The starting design was a minibinder of 75 residues, folded into four helices and set against a SKP1-like protein from flowering plants (Mesangiospermae).

Target sequence: MADNKTGKKITLKSSDGEEFHVPEAAAKLSQTICNLIEDDWDQGFIPLPNVTATILSKVIEYCKKHTEAEEASKKEKSEEGSSSTAQDSSKAPAESLNEFDKNFIEVEQATLFDLILAANYLSVKGLLDLSCQKVADMIKGKSPEEIRKHFNIKNDFSPEEEEEIRRENQWAFD

Starting binder sequence: MSAIKEFIKRMKELLKKAAENPSLYPSVMKEAKELIEANPDVPEALKEAFKDALEEHEDNPAYYSDIAKILAKLA

The two are predicted to dock like this:
Amino acid sequence: MADNKTGKKITLKSSDGEEFHVPEAAAKLSQTICNLIEDDWDQGFIPLPNVTATILSKVIEYCKKHTEAEEASKKEKSEEGSSSTAQDSSKAPAESLNEFDKNFIEVEQATLFDLILAANYLSVKGLLDLSCQKVADMIKGKSPEEIRKHFNIKNDFSPEEEEEIRRENQWAFD
Amino acid sequence: MSAIKEFIKRMKELLKKAAENPSLYPSVMKEAKELIEANPDVPEALKEAFKDALEEHEDNPAYYSDIAKILAKLA
């Protein structure tokens, strides 16, 4: 049943037992799911024992949005095959998708870390990159004290211990 | 999954080594950078995020411990 544009559905089952009926094109953004489909998986659903329903629904939202944007872009390109009106493509789904991603990843820390684990498990590269970059942004430009407060962690070193390590290794930092 | 956890485990071990013997800090830094570069199974975005953070605070060894604690939240 390859090449069916009519929204062939794949059933995914979360670790807590909820089923999601997902367009195959969206599900295939997960390389893990692609591999299972290619291996002729025949249980009627694909079990995802490491992803809760709450997190899986967010992963599916990401995959649907990105697949829809990709399909819309392909349709415009196809319809433009004999045309030179590239200006309409400057309002392309890619710019709208960047706004979606920015808003999509504005989540609580616990959700962000769960999304990283899920995207890695499912091999959804775009989501993994987005969520890891968000962690990088949360760290960037913050002092050590700000990092500890923001992530609720404590310093294992006294100021004296920090200075001793720095002083003993000063030659390496030049 | 295990690629991220293994990367985190190795990073924690390197930082623990430096904390136990401060004179090892330069060699630990070199090993940490090599670990980031050499592991193709770790997501590139995560590699870049930690590389940038380590370079920004390379003269603050306690910051590396803070980074390891942030990573532990992924486990």

Every structure and every effect on binding you will meet here was a computational call, and none was measured.

Let's begin with how the binder sat. Its fourth helix ran along a largely hydrophobic stretch of the target, including F113, I116, I139, I147 and F151. From that helix, binder D66 and K69 formed salt bridges with target R148 and D156. Helix 3 lay against target C132 and A136, helix 2 met target I165 through F173, and helix 1 touched target N120 and F157. A script chose the mutations, applying each round to the best design so far, which I'll call the current lead.

## Round 1: Position 63

We began with Y to F at position 63, in helix 4, where the tyrosine rested against target P144 and I147. Under this variant, interaction with the target was predicted to be favoured, and it became the current lead.

The phenylalanine kept both partners. They are nonpolar, so a ring without a hydroxyl may simply have suited them better. A few contacts elsewhere dropped out, including the salt bridge from binder D59 to target R166, so the contacts alone did not explain the gain.

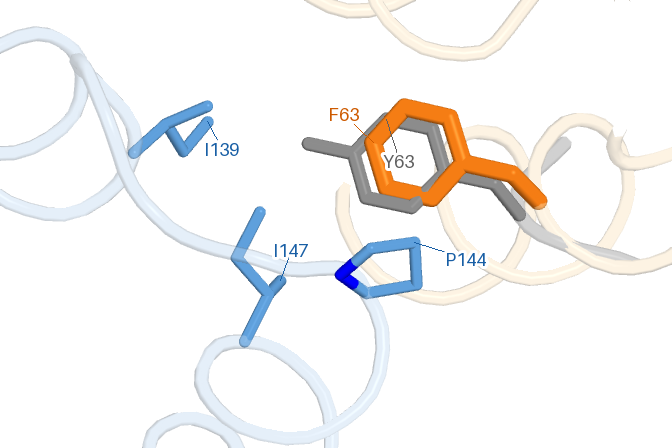
Y to F at position 63, with the old side chain gray, the new one orange, and target I139, P144 and I147 blue. Only one of the repeated predictions is pictured each time, with dashes for its possible hydrogen bonds; the text follows the consensus of the predictions, so the two can differ.

## Round 2: Position 45

Next came A to S at position 45, in helix 3, where the alanine grazed target Q133 and A136. Per the model, this probably lowered affinity, and the alanine stayed.

The serine also brushed target D129 and C132, but found no hydrogen bond there. Serine favours a helix less than alanine does, and it may have paid that price for nothing in return.

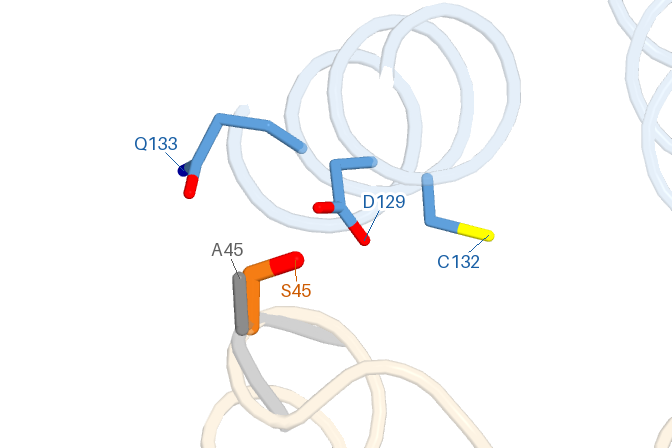
A to S at position 45, beside target D129, C132 and Q133.

## Round 3: Position 74

This round tried L to V at position 74, near the end of helix 4, where the leucine leaned on target F113 and I116. In terms of predicted binding, it was a step backward from the current lead and was dropped.

The valine reached the same residues. Being shorter, and branched close to the backbone, it probably filled the space less well and sat less comfortably in a helix.

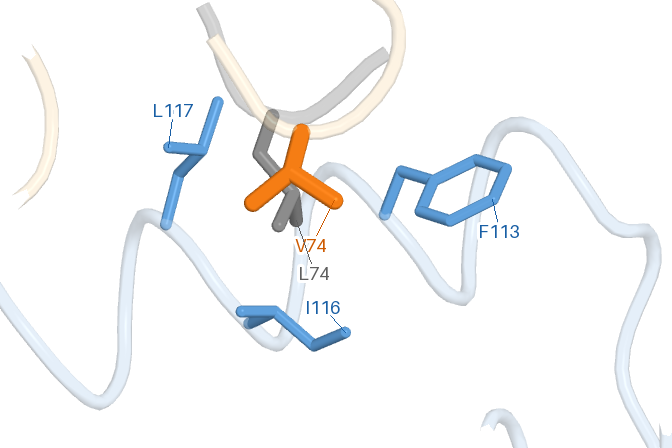
L to V at position 74, with target F113, I116 and L117.

## Round 4: Positions 45 and 63

Here A to K at position 45 came with F to P at position 63. The binder's alanine had lightly touched target Q133 and A136, while its phenylalanine lay against P144 and I147. On the computed evidence, the pair seemed to hurt binding badly, and neither was kept.

The model could not place this binder reliably, leaving no contacts to read. Proline removed a useful ring and may have distorted helix 4, but the long, charged lysine could also have contributed.

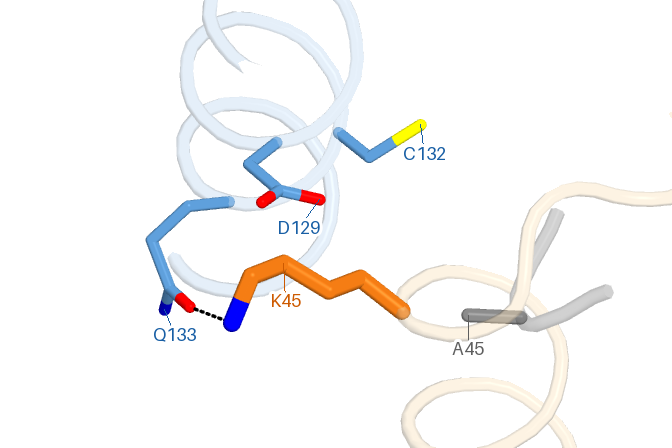
A to K at position 45, near target D129, C132 and Q133.

## Round 5: Positions 49 and 62

We then had A to Y at position 49, in helix 3, and A to D at position 62, in helix 4. The first alanine sat against target A136, the second against F157 and E162. With these mutations, the interaction was predicted to be strongly disfavoured, so the lead stood.

No dependable binding arrangement emerged. Tyrosine may have been too bulky for its spot, and aspartate would have put a negative charge beside target E162. Either could have been responsible.

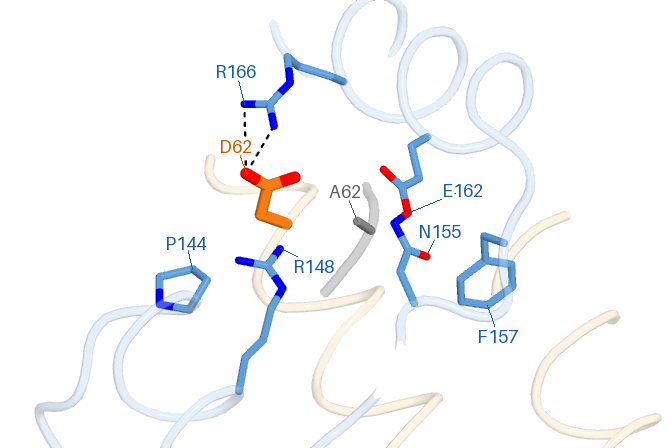
A to D at position 62, among target P144, R148, N155, F157, E162 and R166.

## Round 6: Positions 46 and 57

Both mutations lay in helix 3: L to F at position 46 and H to Y at position 57. The leucine contacted target C132 and V135, while the histidine touched P144 and hydrogen-bonded to the backbone of K142. The model suggested that affinity probably fell, and both were discarded.

The tyrosine preserved the histidine's contacts. The phenylalanine kept target V135 but traded C132 for F113. That shift hinted at a poorer fit for the ring, though the pairing left the cause open.

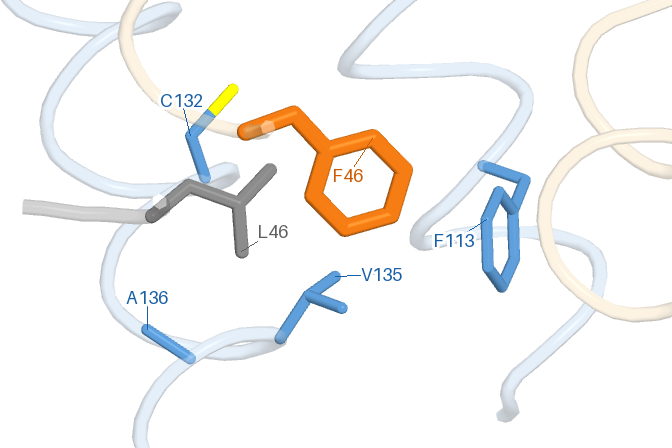
L to F at position 46, with target F113, C132, V135 and A136.

## Round 7: Position 4

Now we turned to helix 1, with I to F at position 4. In the current lead, the isoleucine had no consistent partner on the target. For predicted binding, this was a large improvement, and the variant took over as lead.

The ring settled against target I116, N120, L128 and C132. A side chain that had contributed little now covered a mostly nonpolar patch, and burying that surface was the likely source of the gain.

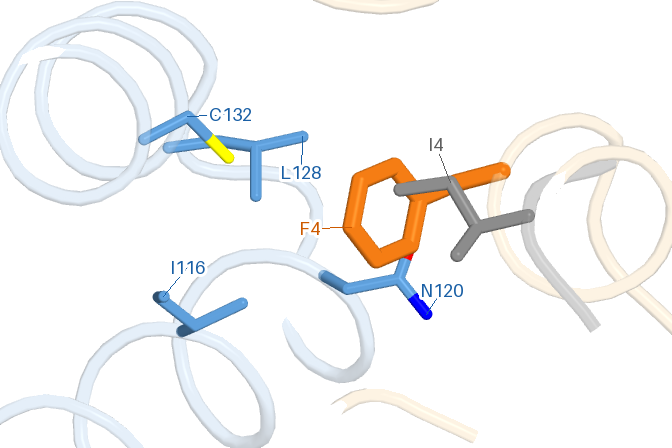
I to F at position 4, with the old binder laid onto the new pose and target I116, N120, L128 and C132 drawn.

## Round 8: Positions 5 and 74

This round combined K to M at position 5, in helix 1, with L to F at position 74. The lysine skimmed target L117 and N120, and the leucine rested on F113 and I116. Together they seemed to help computed binding, and both were carried forward.

The methionine lay against target L117, plausibly a better neighbour for a nonpolar chain than for a charged one. The phenylalanine offered the leucine's partners a broader surface. Nearby, binder K73 gained hydrogen bonds to target Q109 and the F151 backbone. Neither mutation was tried alone, so the credit belonged to the pair.

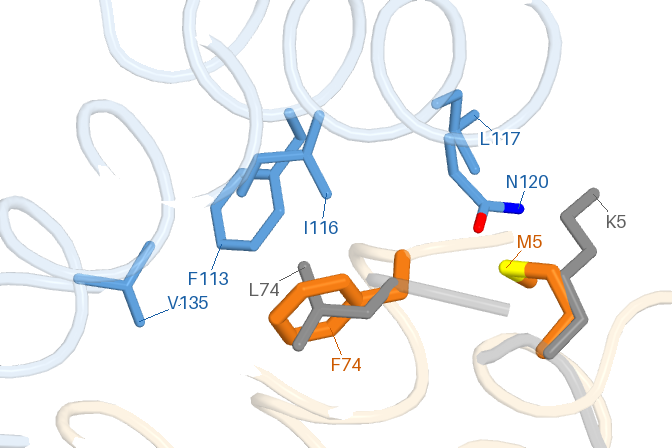
L to F at position 74 and K to M at position 5, with target F113, I116, L117, N120 and V135.

## Round 9: Position 52

Next was D to E at position 52, in helix 3, where the aspartate only just reached target K140. The interaction was predicted to be essentially unaffected, and the lead kept its aspartate.

The longer glutamate did form a salt bridge with K140, while binder D59 lost a backbone hydrogen bond to target R166. The changes may have cancelled, or the bridge may have been worth little, as is common when water competes for the charges.

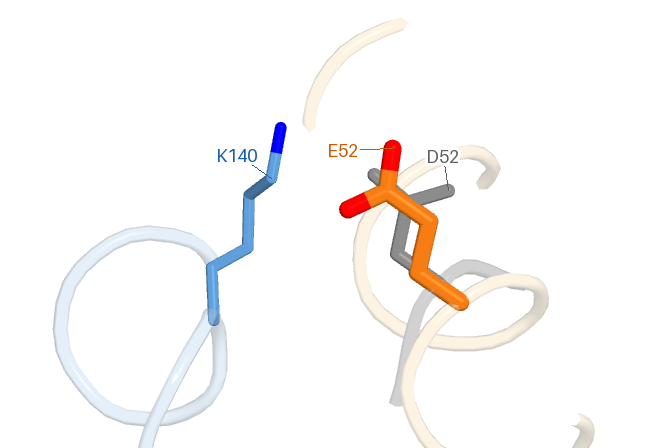
D to E at position 52, beside target K140.

## Round 10: Position 60

In the loop before helix 4 came N to E at position 60. The asparagine had glancing contact with target P144, E162 and R166. According to the model, this probably did not alter affinity, and it was not adopted.

The glutamate rested against P144 without forming a salt bridge to R166, so its charge apparently found no use.

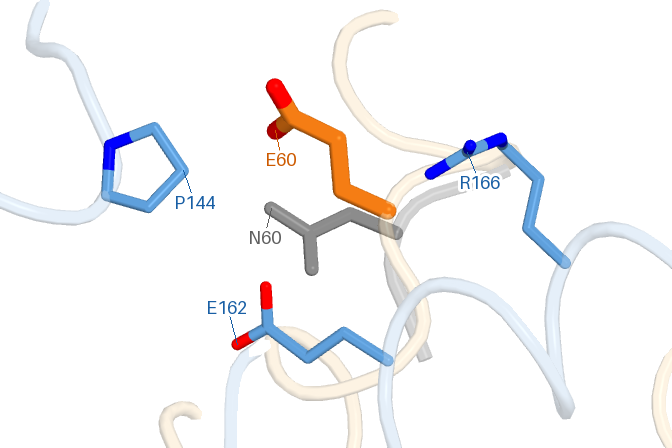
N to E at position 60, near target P144, E162 and R166.

## Round 11: Positions 52 and 58

Here we had D to A at position 52 and E to Q at position 58, in that same loop. The aspartate grazed target K140, and the glutamate lay against F173. In predicted binding, this was neither a gain nor a loss, so the lead was unchanged.

The alanine made no lasting contact, and the glutamine only brushed F173. Taken with round 9, this suggested that pairing with target K140 mattered little.

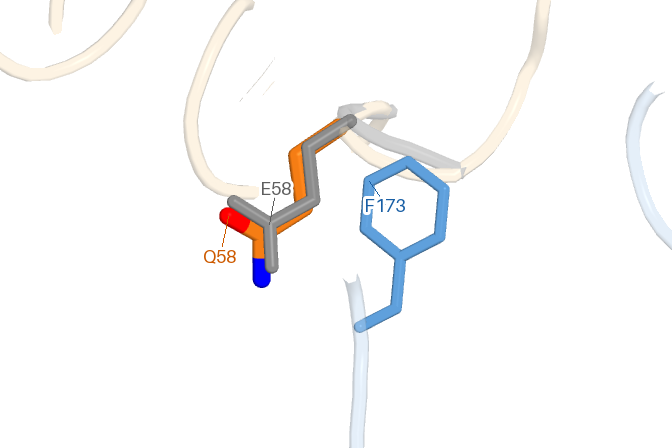
E to Q at position 58, beside target F173.

## Round 12: Positions 41 and 53

This round joined D to E at position 41, in a loop with no regular target contact, to A to L at position 53, in helix 3, where the alanine skimmed target I139. The computed result looked binding-neutral, and neither mutation stayed.

The glutamate still had no steady partner. The leucine reached target I139 and I147, but binder A49 lost I139 and binder F63 lost I147. The larger side chain may have mostly redistributed packing that its neighbours already supplied.

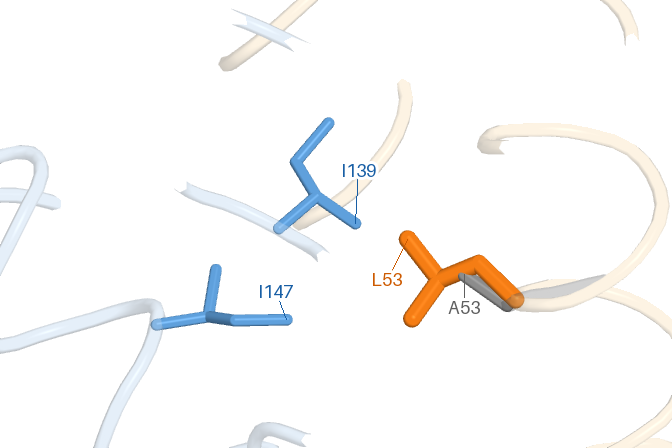
A to L at position 53, with target I139 and I147.

## Round 13: Positions 48 and 74

Then came E to P at position 48, in helix 3, and F to H at position 74. The glutamate had slight contact with target K140, and the phenylalanine sat against F113 and I116. For this variant, the interaction was predicted to be heavily disfavoured, and it was set aside.

Its placement was too uncertain to interpret. Proline could have broken helix 3, and histidine brought a polar ring to a hydrophobic patch, but we could not separate those effects.

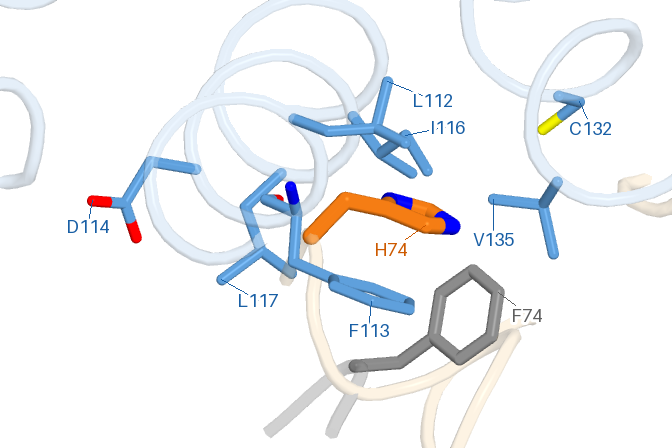
F to H at position 74, with the variant laid onto the earlier design's pose among target L112, F113, D114, I116, L117, C132 and V135.

## Round 14: Positions 19 and 62

We next saw A to V at position 19, in helix 1, and A to V at position 62. The first alanine grazed target F157, and the second rested on F157 and E162. Per the model, affinity probably stayed about the same, and the lead retained both alanines.

Binder V19 had no consistent contact, V62 kept the alanine's partners, and S65 lost its hydrogen bond to target D156. Position 62 apparently had room for a small nonpolar addition, with no evident reward.

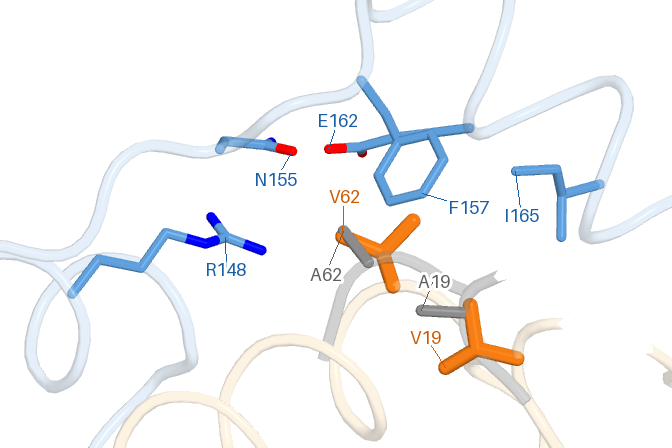
A to V at positions 62 and 19, with target R148, N155, F157, E162 and I165.

## Round 15: Positions 43 and 74

This round paired P to R at position 43, in the loop before helix 3, with F to M at position 74. The proline lay against target L128 and C132, and the phenylalanine against F113 and I116. In predicted binding, it was a long step backward, and the lead held.

The model found no trustworthy position for the binder. Arginine replaced a compact, rigid residue with a long charged one beside nonpolar surface, while methionine gave up the ring. Either or both may have mattered.

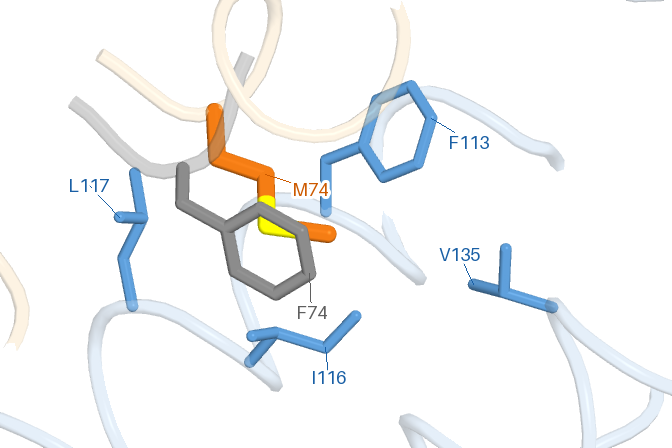
F to M at position 74, with target F113, I116, L117 and V135.

## Round 16: Position 46

Here the mutation was L to M at position 46, where the leucine contacted target C132 and V135. By the model's reckoning it seemed to hurt binding, so the leucine remained.

The methionine kept both partners, and binder F74 even picked up target L117, so the contacts offered no explanation. Alongside round 6, the result suggested that leucine's branched shape fitted here better than a flexible chain or a ring.

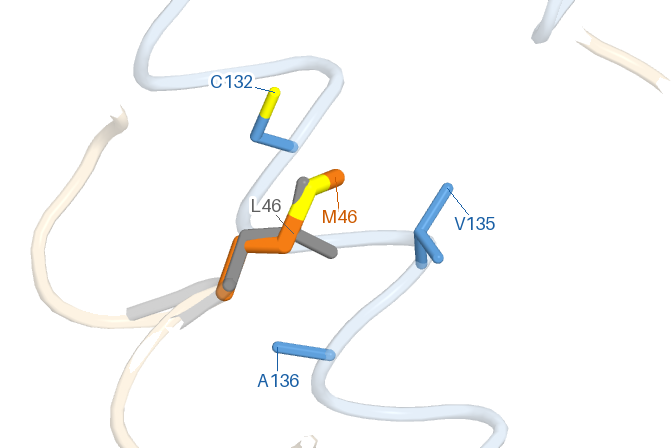
L to M at position 46, with target C132, V135 and A136.

## What this target wants

The best design overall was the one from round 8, carrying I to F at position 4, K to M at position 5, Y to F at position 63 and L to F at position 74. Its interface was modelled with confidence, and it was predicted to bind far better than the start.

Final binder sequence: MSAFMEFIKRMKELLKKAAENPSLYPSVMKEAKELIEANPDVPEALKEAFKDALEEHEDNPAFYSDIAKILAKFA

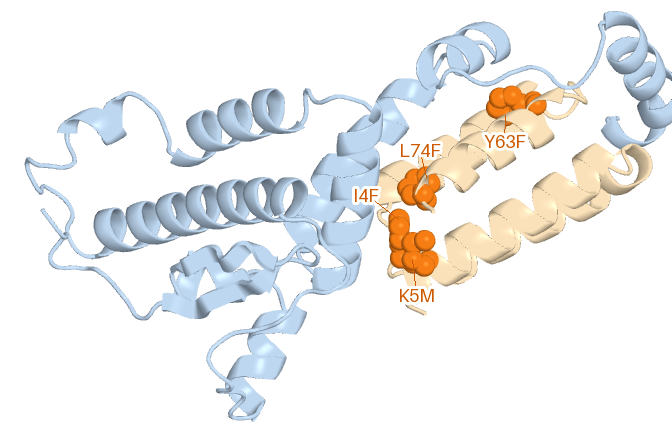
The whole final complex, with the target pale blue, the binder pale orange, and the side chains that differ from the start as orange spheres.

So what should you take away? Above all, the predictions favoured covering the target's hydrophobic surface from F113 to C132. Phenylalanine at binder position 4 gave the clearest gain, and methionine at 5 with phenylalanine at 74 extended that coverage as a pair. They also favoured phenylalanine at 63 against target P144 and I147, leucine at 46 against C132 and V135, and alanine at 45.

Around these, the final model held binder P43, A49 and I70 against nonpolar target side chains. It had salt bridges from binder D59, D66 and K69 to target R166, R148 and D156 respectively, and hydrogen bonds from binder H57 and K73. None of those residues was tested alone.

Adjusting charges at binder positions 52, 58 and 60 brought no predicted benefit, nor did extra bulk at 53 or 62. The predictions argued against shrinking position 74 or replacing the leucine at 46. More tentatively, since these came in paired mutations, they argued against prolines in the binder's helices, a large ring at 49, and charges at the close contacts made by 43 and 62.